The target was a tail assembly chaperone.

Target sequence: MRGQINLSLSDGKVIPLRFCTWSLKRFCKLQGIGPTQIGDALSGEDALDAIINLVRSAAEYPFYKEGKMPDFKEVDVCDWIDDMGGISSDKFKDIMAALSDSMNSGIEQPQTTSTEDGEVKKN

Starting minibinder sequence: NDDDNLSPETRLRIPAVNGATKFLVREVLKHHGKKKAVKFAEDLLGYIEPYMVKKAFRRLQDMVKRVLN

Here is the predicted structure of the unmutated complex.
Amino acid sequence: MRGQINLSLSDGKVIPLRFCTWSLKRFCKLQGIGPTQIGDALSGEDALDAIINLVRSAAEYPFYKEGKMPDFKEVDVCDWIDDMGGISSDKFKDIMAALSDSMNSGIEQPQTTSTEDGEVKKN
Amino acid sequence: NDDDNLSPETRLRIPAVNGATKFLVREVLKHHGKKKAVKFAEDLLGYIEPYMVKKAFRRLQDMVKRVLN
Repeated sequence: MRGQINLSLSDGKVIPLRFCTWSLKRFCKLQGIGPTQIGDALSGEDALDAIINLVRSAAEYPFYKEGKMPDFKEVDVCDWIDDMGGISSDKFKDIMAALSDSMNSGIEQPQTTSTEDGEVKKN
Repeated sequence: NDDDNLSPETRLRIPAVNGATKFLVREVLKHHGKKKAVKFAEDLLGYIEPYMVKKAFRRLQDMVKRVLN
């Protein structure tokens, strides 16, 4: 599934994340911004808060999909980031990869370096 | 963003990837110095590259170079 990643915490807990249209919309709501401001928010003065809300929105998706309330708070998201080793960790790079993968809607096969291009006929 | 055949969903995600990448590289630069930030950025861009169209990825590389200069 595109944009999906499971975070495995050190205590064995697994946190499913989904980066999708819903989570991006939710991120904008949490940050109080519109879609045209997403890049600036994530690289600007409050970028740490934005990063936390980006992860939070992806973790909230499975709950809202099932008509439930999330069972975690913002501080828990911060704890997950710390548990994985922080924003410079390999696990956080996997989160960035999942976010990037969410841009590949409708594609069946992975596109490792093969996007040297010329093959993107359906986009 | 090229105005080629990118889906609306893809167009919304490029700014998010760009912004988050710049922030992460800047934080590593701030806390761990330039040598580690350059290595971190190369590794992170390697994780991202398979999922980006070529022109968008090159723009991201240029943005990261500016952060690291």

All structures and changes in binding described here were predicted by computer, and none was measured in the laboratory.

The first mutation was R to W at position 13, in helix 1 of the binder, and predicted binding improved. The arginine had rested against target C20, S102 and M103, forming a hydrogen bond with S102. The tryptophan gave up that bond but kept the same neighbours, and also reached target F19, L24 and L99. This largely hydrophobic patch probably suited a broad aromatic ring better than a charged side chain. The mutant became the parent for the next mutation.

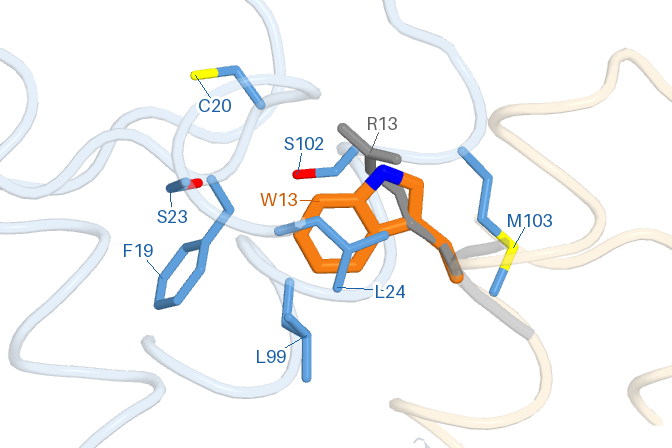
R to W at position 13 near target F19, C20, L24, L99, S102 and M103, with the old side chain in gray, the new one in orange and target residues in blue. Throughout, dashed lines are the polar contacts of just the one model drawn; some don't hold up in repeat predictions, and the text doesn't count them.

Introduced into helix 1, P to Q at position 15 gave a greatly improved predicted affinity. The proline had only grazed target I38 and G39, and the glutamine made similarly light contact with P35, T36 and G39. Nearby, however, binder L12 gained a contact with target I38. Proline lacks the amide hydrogen needed for helical hydrogen bonding, so its removal may have let the helix settle more favorably against the target. The mutation was carried forward.

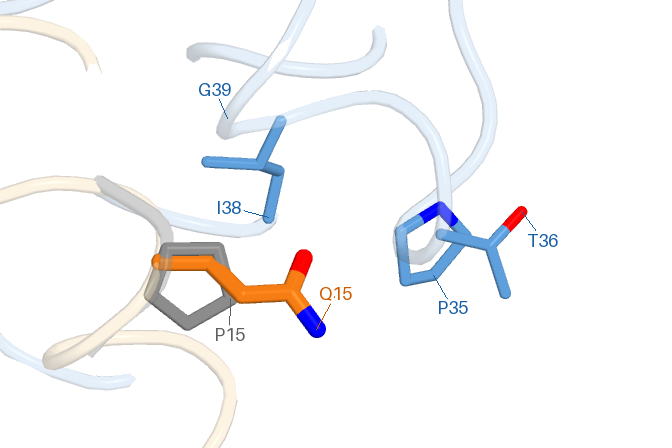
P to Q at position 15, with target P35, T36, I38 and G39.

Against this parent, the mutant with Y to R at position 47, in helix 2, roughly tied on predicted affinity. The tyrosine had lain against target K93, D94 and A97. The arginine formed salt bridges with target D90 and D94 and a hydrogen bond to the D90 backbone, while binder I48 gained contact with target S100. However, the arginine also put its positive charge beside target K93, and binder D43 now lay near the similarly negative D90. Attraction and repulsion may have cancelled. The tyrosine was retained.

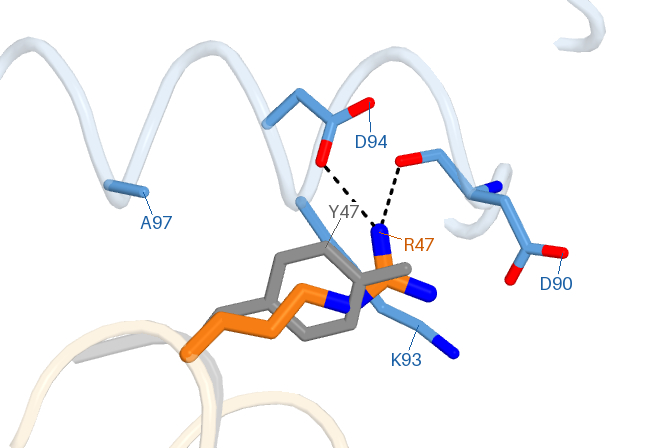
Y to R at position 47, with target D90, K93, D94 and A97.

After Y to R at position 51, further along helix 2, modelled binding was sharply reduced. The tyrosine had covered target A97, S100 and D101, with a backbone hydrogen bond to N104. The arginine made a salt bridge with D101 but lost the A97 contact and the hydrogen bond. In addition, binder L44 lost contact with target K93, and binder Y47 with K93 and D94. The ring appeared to help seat this stretch of helix in a way that a salt bridge could not replace. The mutant was discarded.

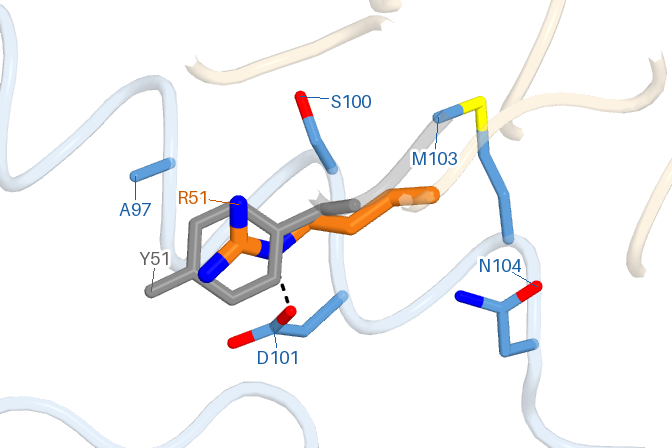
Y to R at position 51, with target A97, S100, D101, M103 and N104.

With A to V at position 20 applied, binding was expected to be maintained. In helix 1, the alanine had touched target M96, and the larger valine also reached L42 and I51. Meanwhile, binder F23 lost its contact with target L48. That loss, or valine's weaker preference for helices, may have offset the added hydrophobic contact. The parent kept its alanine.

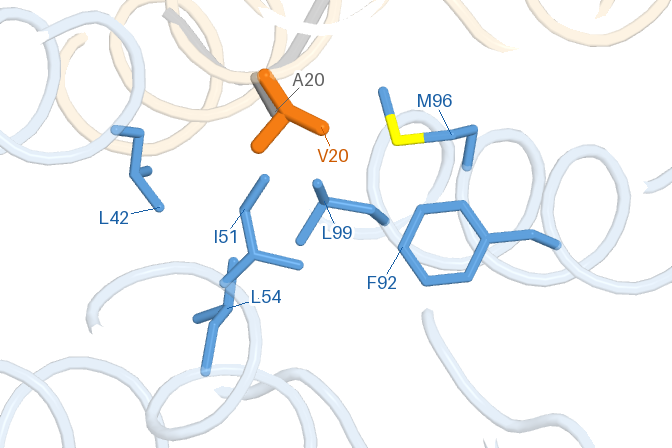
A to V at position 20, among target L42, I51, L54, F92, M96 and L99.

In this binder, L to T at position 12 reduced predicted binding. From its place early in helix 1, the leucine had spanned target L24, P35 and I38, whereas the threonine reached only target L24. A shorter, partly polar side chain was probably a poorer cover for this nonpolar surface, and the leucine stayed.

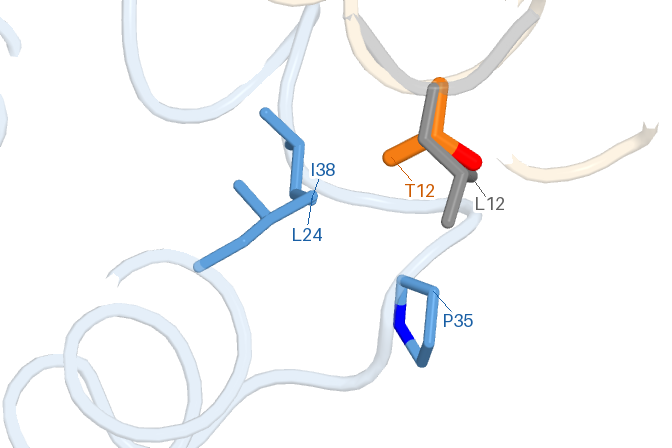
L to T at position 12, with target L24, P35 and I38.

As for F to Y at position 40, computed binding was essentially unaffected. Both rings extended from helix 2 to lie against target S88 and K93. The added hydroxyl made no new contact with the target and seemed merely to be tolerated. The mutation was not adopted.

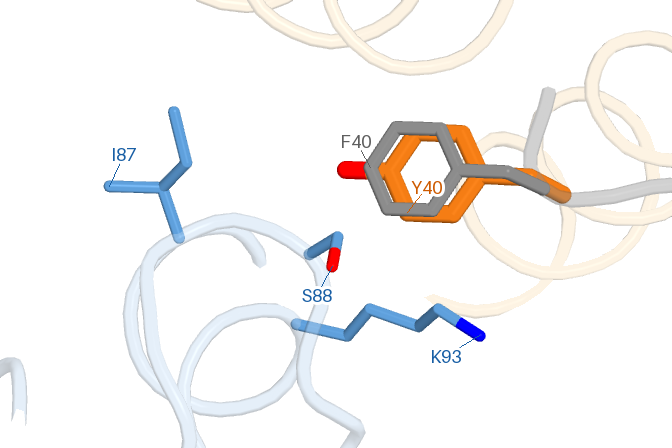
F to Y at position 40, with target I87, S88 and K93.

Introduced into helix 1, R to K at position 26 left predicted affinity about the same. The arginine had donated a hydrogen bond to the backbone of target S43, while the lysine found no lasting partner on the target. The bond apparently contributed little, as often happens at surfaces where water competes for the same groups. The arginine remained.

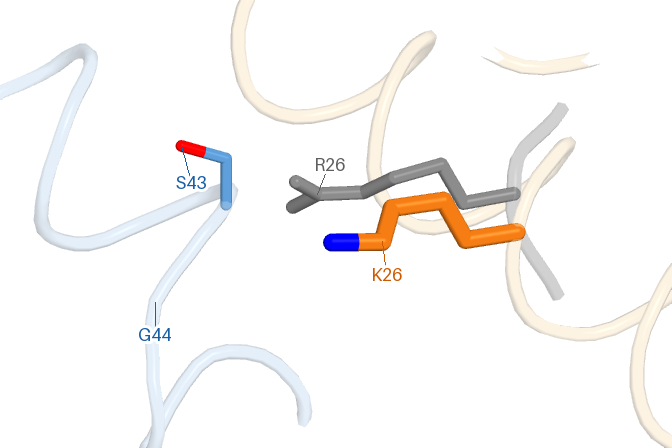
R to K at position 26, with target S43 and G44.

Compared with the parent, the mutant with K to E at position 36 won on predicted affinity. Neither side chain at this helix 2 site made steady contact with the target. The only new feature at the interface was the approach of binder D43 to the like-charged target D90, so the contacts did not explain the gain. One possibility is that glutamate eased repulsion among the binder's neighbouring lysines. This mutant became the parent, now carrying W13, Q15 and E36.

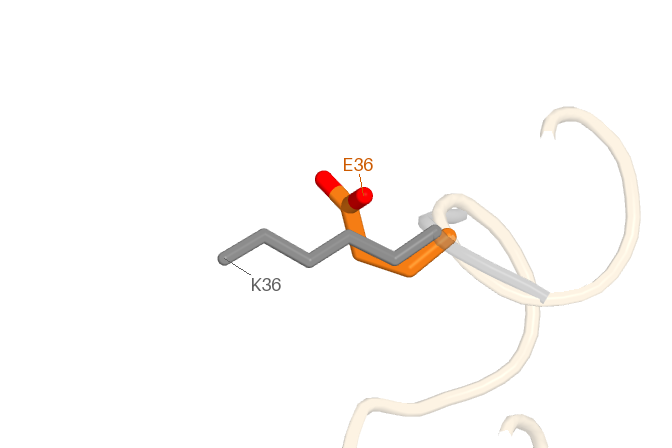
K to E at position 36, with no target residue close enough to be drawn.

Binding after V to A at position 28 was predicted to be about unchanged. The valine, late in helix 1, had only brushed target S88, and the alanine had no consistent contact. So marginal an interaction appeared dispensable, but removing it brought no advantage, and the valine was kept.

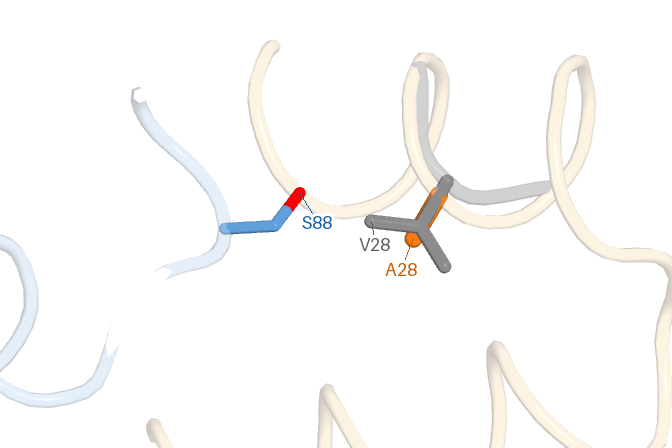
V to A at position 28, with target S88.

With F to Y at position 23 in place, modelled binding held roughly steady. Like the phenylalanine, the tyrosine projected from helix 1 to sit among target A47, L48, I51 and I87. Elsewhere, binder Y47 gained contact with target A97, while binder I48 lost contact with target M96. The ring common to both residues probably did the work at this hydrophobic site. The parent was left as it was.

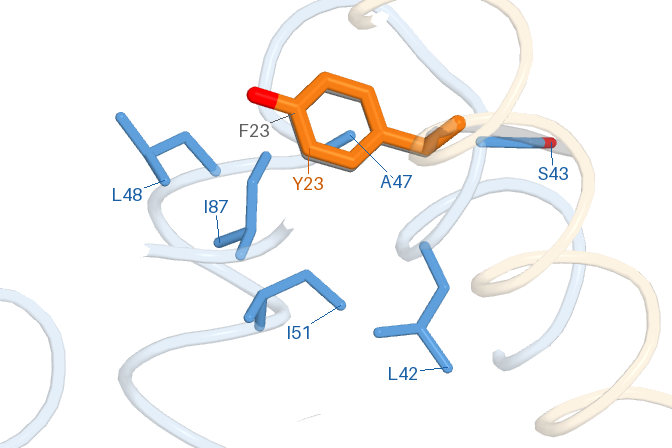
F to Y at position 23, among target L42, S43, A47, L48, I51 and I87.

The mutation L to A at position 24 of the binder weakened predicted binding. This helix 1 leucine had nestled against target I87, F92 and M96. Alanine's methyl group only skimmed I87 and F92 and fell short of M96, probably leaving a hydrophobic hollow underfilled. The mutant was set aside.

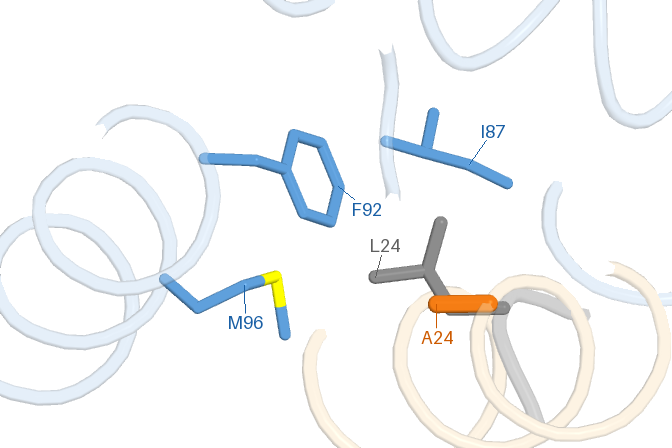
L to A at binder position 24, with target I87, F92 and M96.

In the case of Y to M at position 47, predicted binding suffered. In the current parent the tyrosine leaned on target K93 and D94, and the methionine kept both and added A97. Binder V17 gained contact with target M103, while binder I48 lost target M96. The contacts alone gave no clear explanation, although the earlier tolerance of arginine suggested that this charged surface preferred a side chain with a polar tip. The tyrosine stayed.

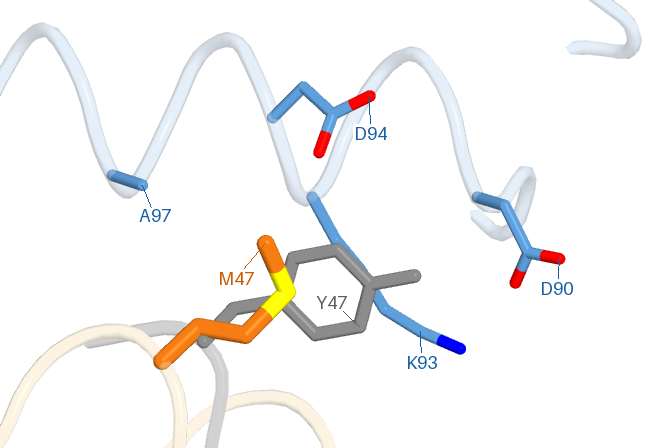
Y to M at position 47, with target D90, K93, D94 and A97.

Introduced into the parent, Y to F at position 51 largely conserved predicted affinity. The phenylalanine preserved the contacts with target A97, S100 and D101, along with the backbone hydrogen bond to N104. Set beside the large loss with arginine, this result pointed to the aromatic ring as the important feature and to the hydroxyl as optional. The mutation was not carried forward.

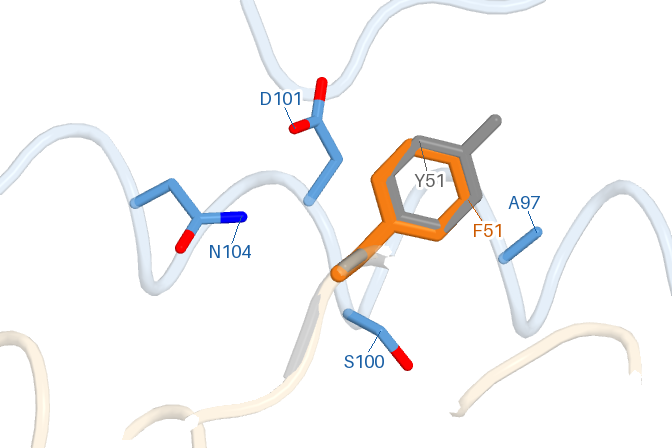
Y to F at position 51, with target A97, S100, D101 and N104.

Against the parent, the mutant with L to V at position 24 lost on computed affinity. The valine still met target I87 but no longer reached F92 or M96. Since both valine and alanine are nonpolar, hydrophobicity alone seemed insufficient, and the site probably also required leucine's length. The leucine was retained.

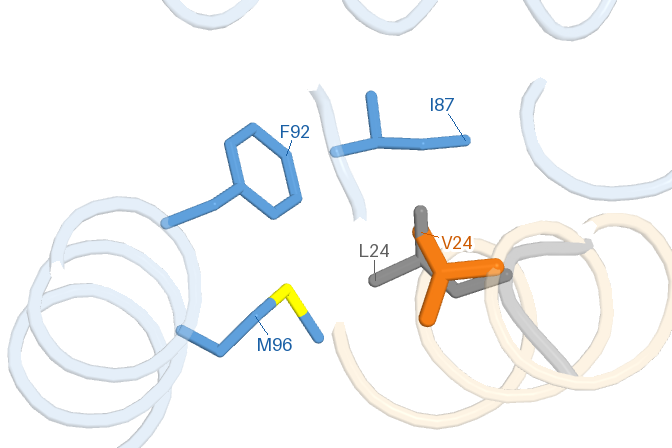
L to V at binder position 24, with target I87, F92 and M96.

Binding after Y to L at position 47 was predicted to be reduced. The leucine held on to target K93 but lost D94. As with methionine, binder V17 gained target M103 and binder I48 lost target M96. Binder D43 also moved clear of target D90, yet this did not rescue the mutant. The result supported the inference that a nonpolar side chain was poorly matched to these charged neighbours, and the mutation was dropped.

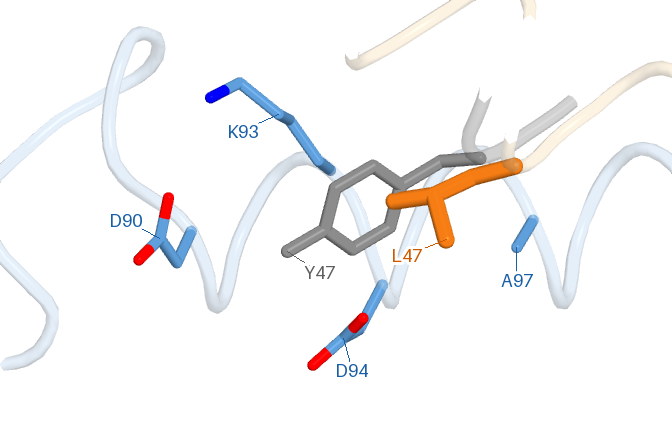
Y to L at position 47, with target D90, K93, D94 and A97.

With V to G at position 28 applied, binding was expected to weaken. The glycine lost the faint contact with target S88, but alanine had lost it too without penalty. A likelier cause lay within the binder, where glycine's flexibility and lack of a side chain could have destabilized helix 1. The valine remained.

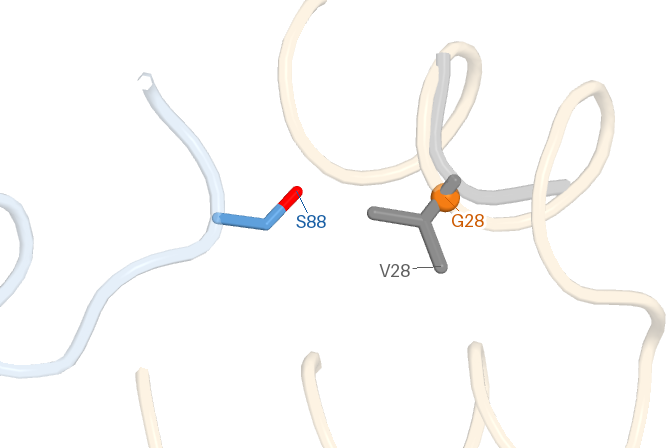
V to G at position 28, with target S88.

The mutation Q to A at position 15 did not appreciably alter predicted binding. The glutamine had lightly touched target P35, T36, I38 and G39, while the alanine grazed only G39, and binder T10 no longer rested against target M103. Because alanine served about as well, the large earlier gain probably came from removing proline more than from any contact made by glutamine. The parent kept Q15.

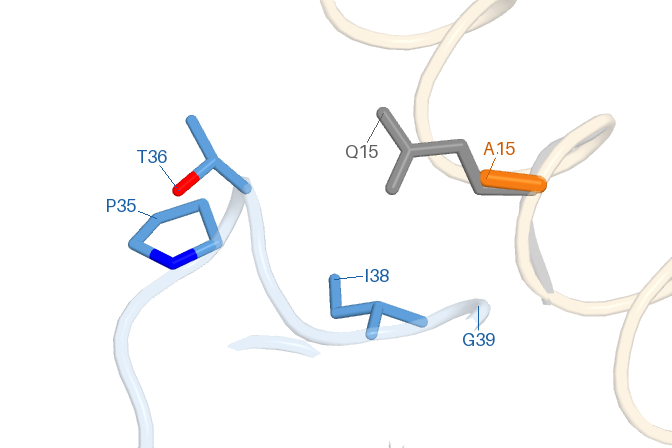
Q to A at position 15, with target P35, T36, I38 and G39.

The best design overall combined R to W at position 13, P to Q at position 15 and K to E at position 36. It was predicted to bind far better than the starting design, and its interface was modelled with confidence.

Final sequence: NDDDNLSPETRLWIQAVNGATKFLVREVLKHHGKKEAVKFAEDLLGYIEPYMVKKAFRRLQDMVKRVLN

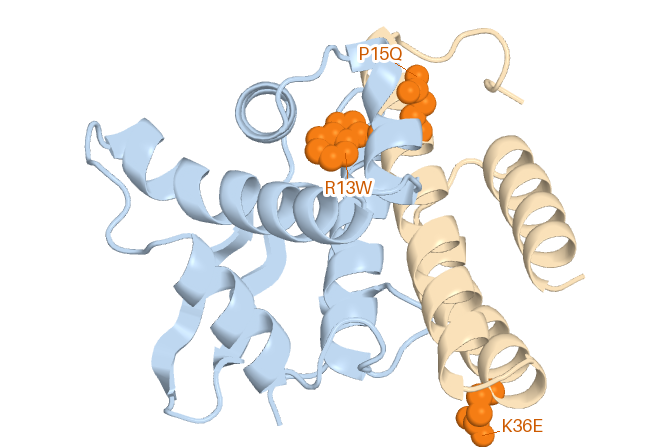
The whole final complex, with the target in pale blue, the binder in pale orange and the side chains that differ from the start as orange spheres.

For this target, the predictions favored a binder whose first helix presented large hydrophobic side chains. These were leucine at position 12 against target L24, P35 and I38, tryptophan at 13 in the patch around target F19, L99 and M103, and leucine at 24 reaching target I87, F92 and M96. On helix 2, they favored an aromatic ring at 51 and a polar-tipped residue, tyrosine or arginine, at 47 beside target K93 and D94. Either phenylalanine or tyrosine served at 23 and 40, and glutamate was preferred to lysine at 36, away from the interface.

The predictions argued against shortening the side chains at 12 or 24, placing methionine or leucine at 47, or trading the ring at 51 for arginine, even with a salt bridge on offer. They also disfavored proline at 15 and glycine at 28, positions where supporting the helix appeared to matter more than touching the target.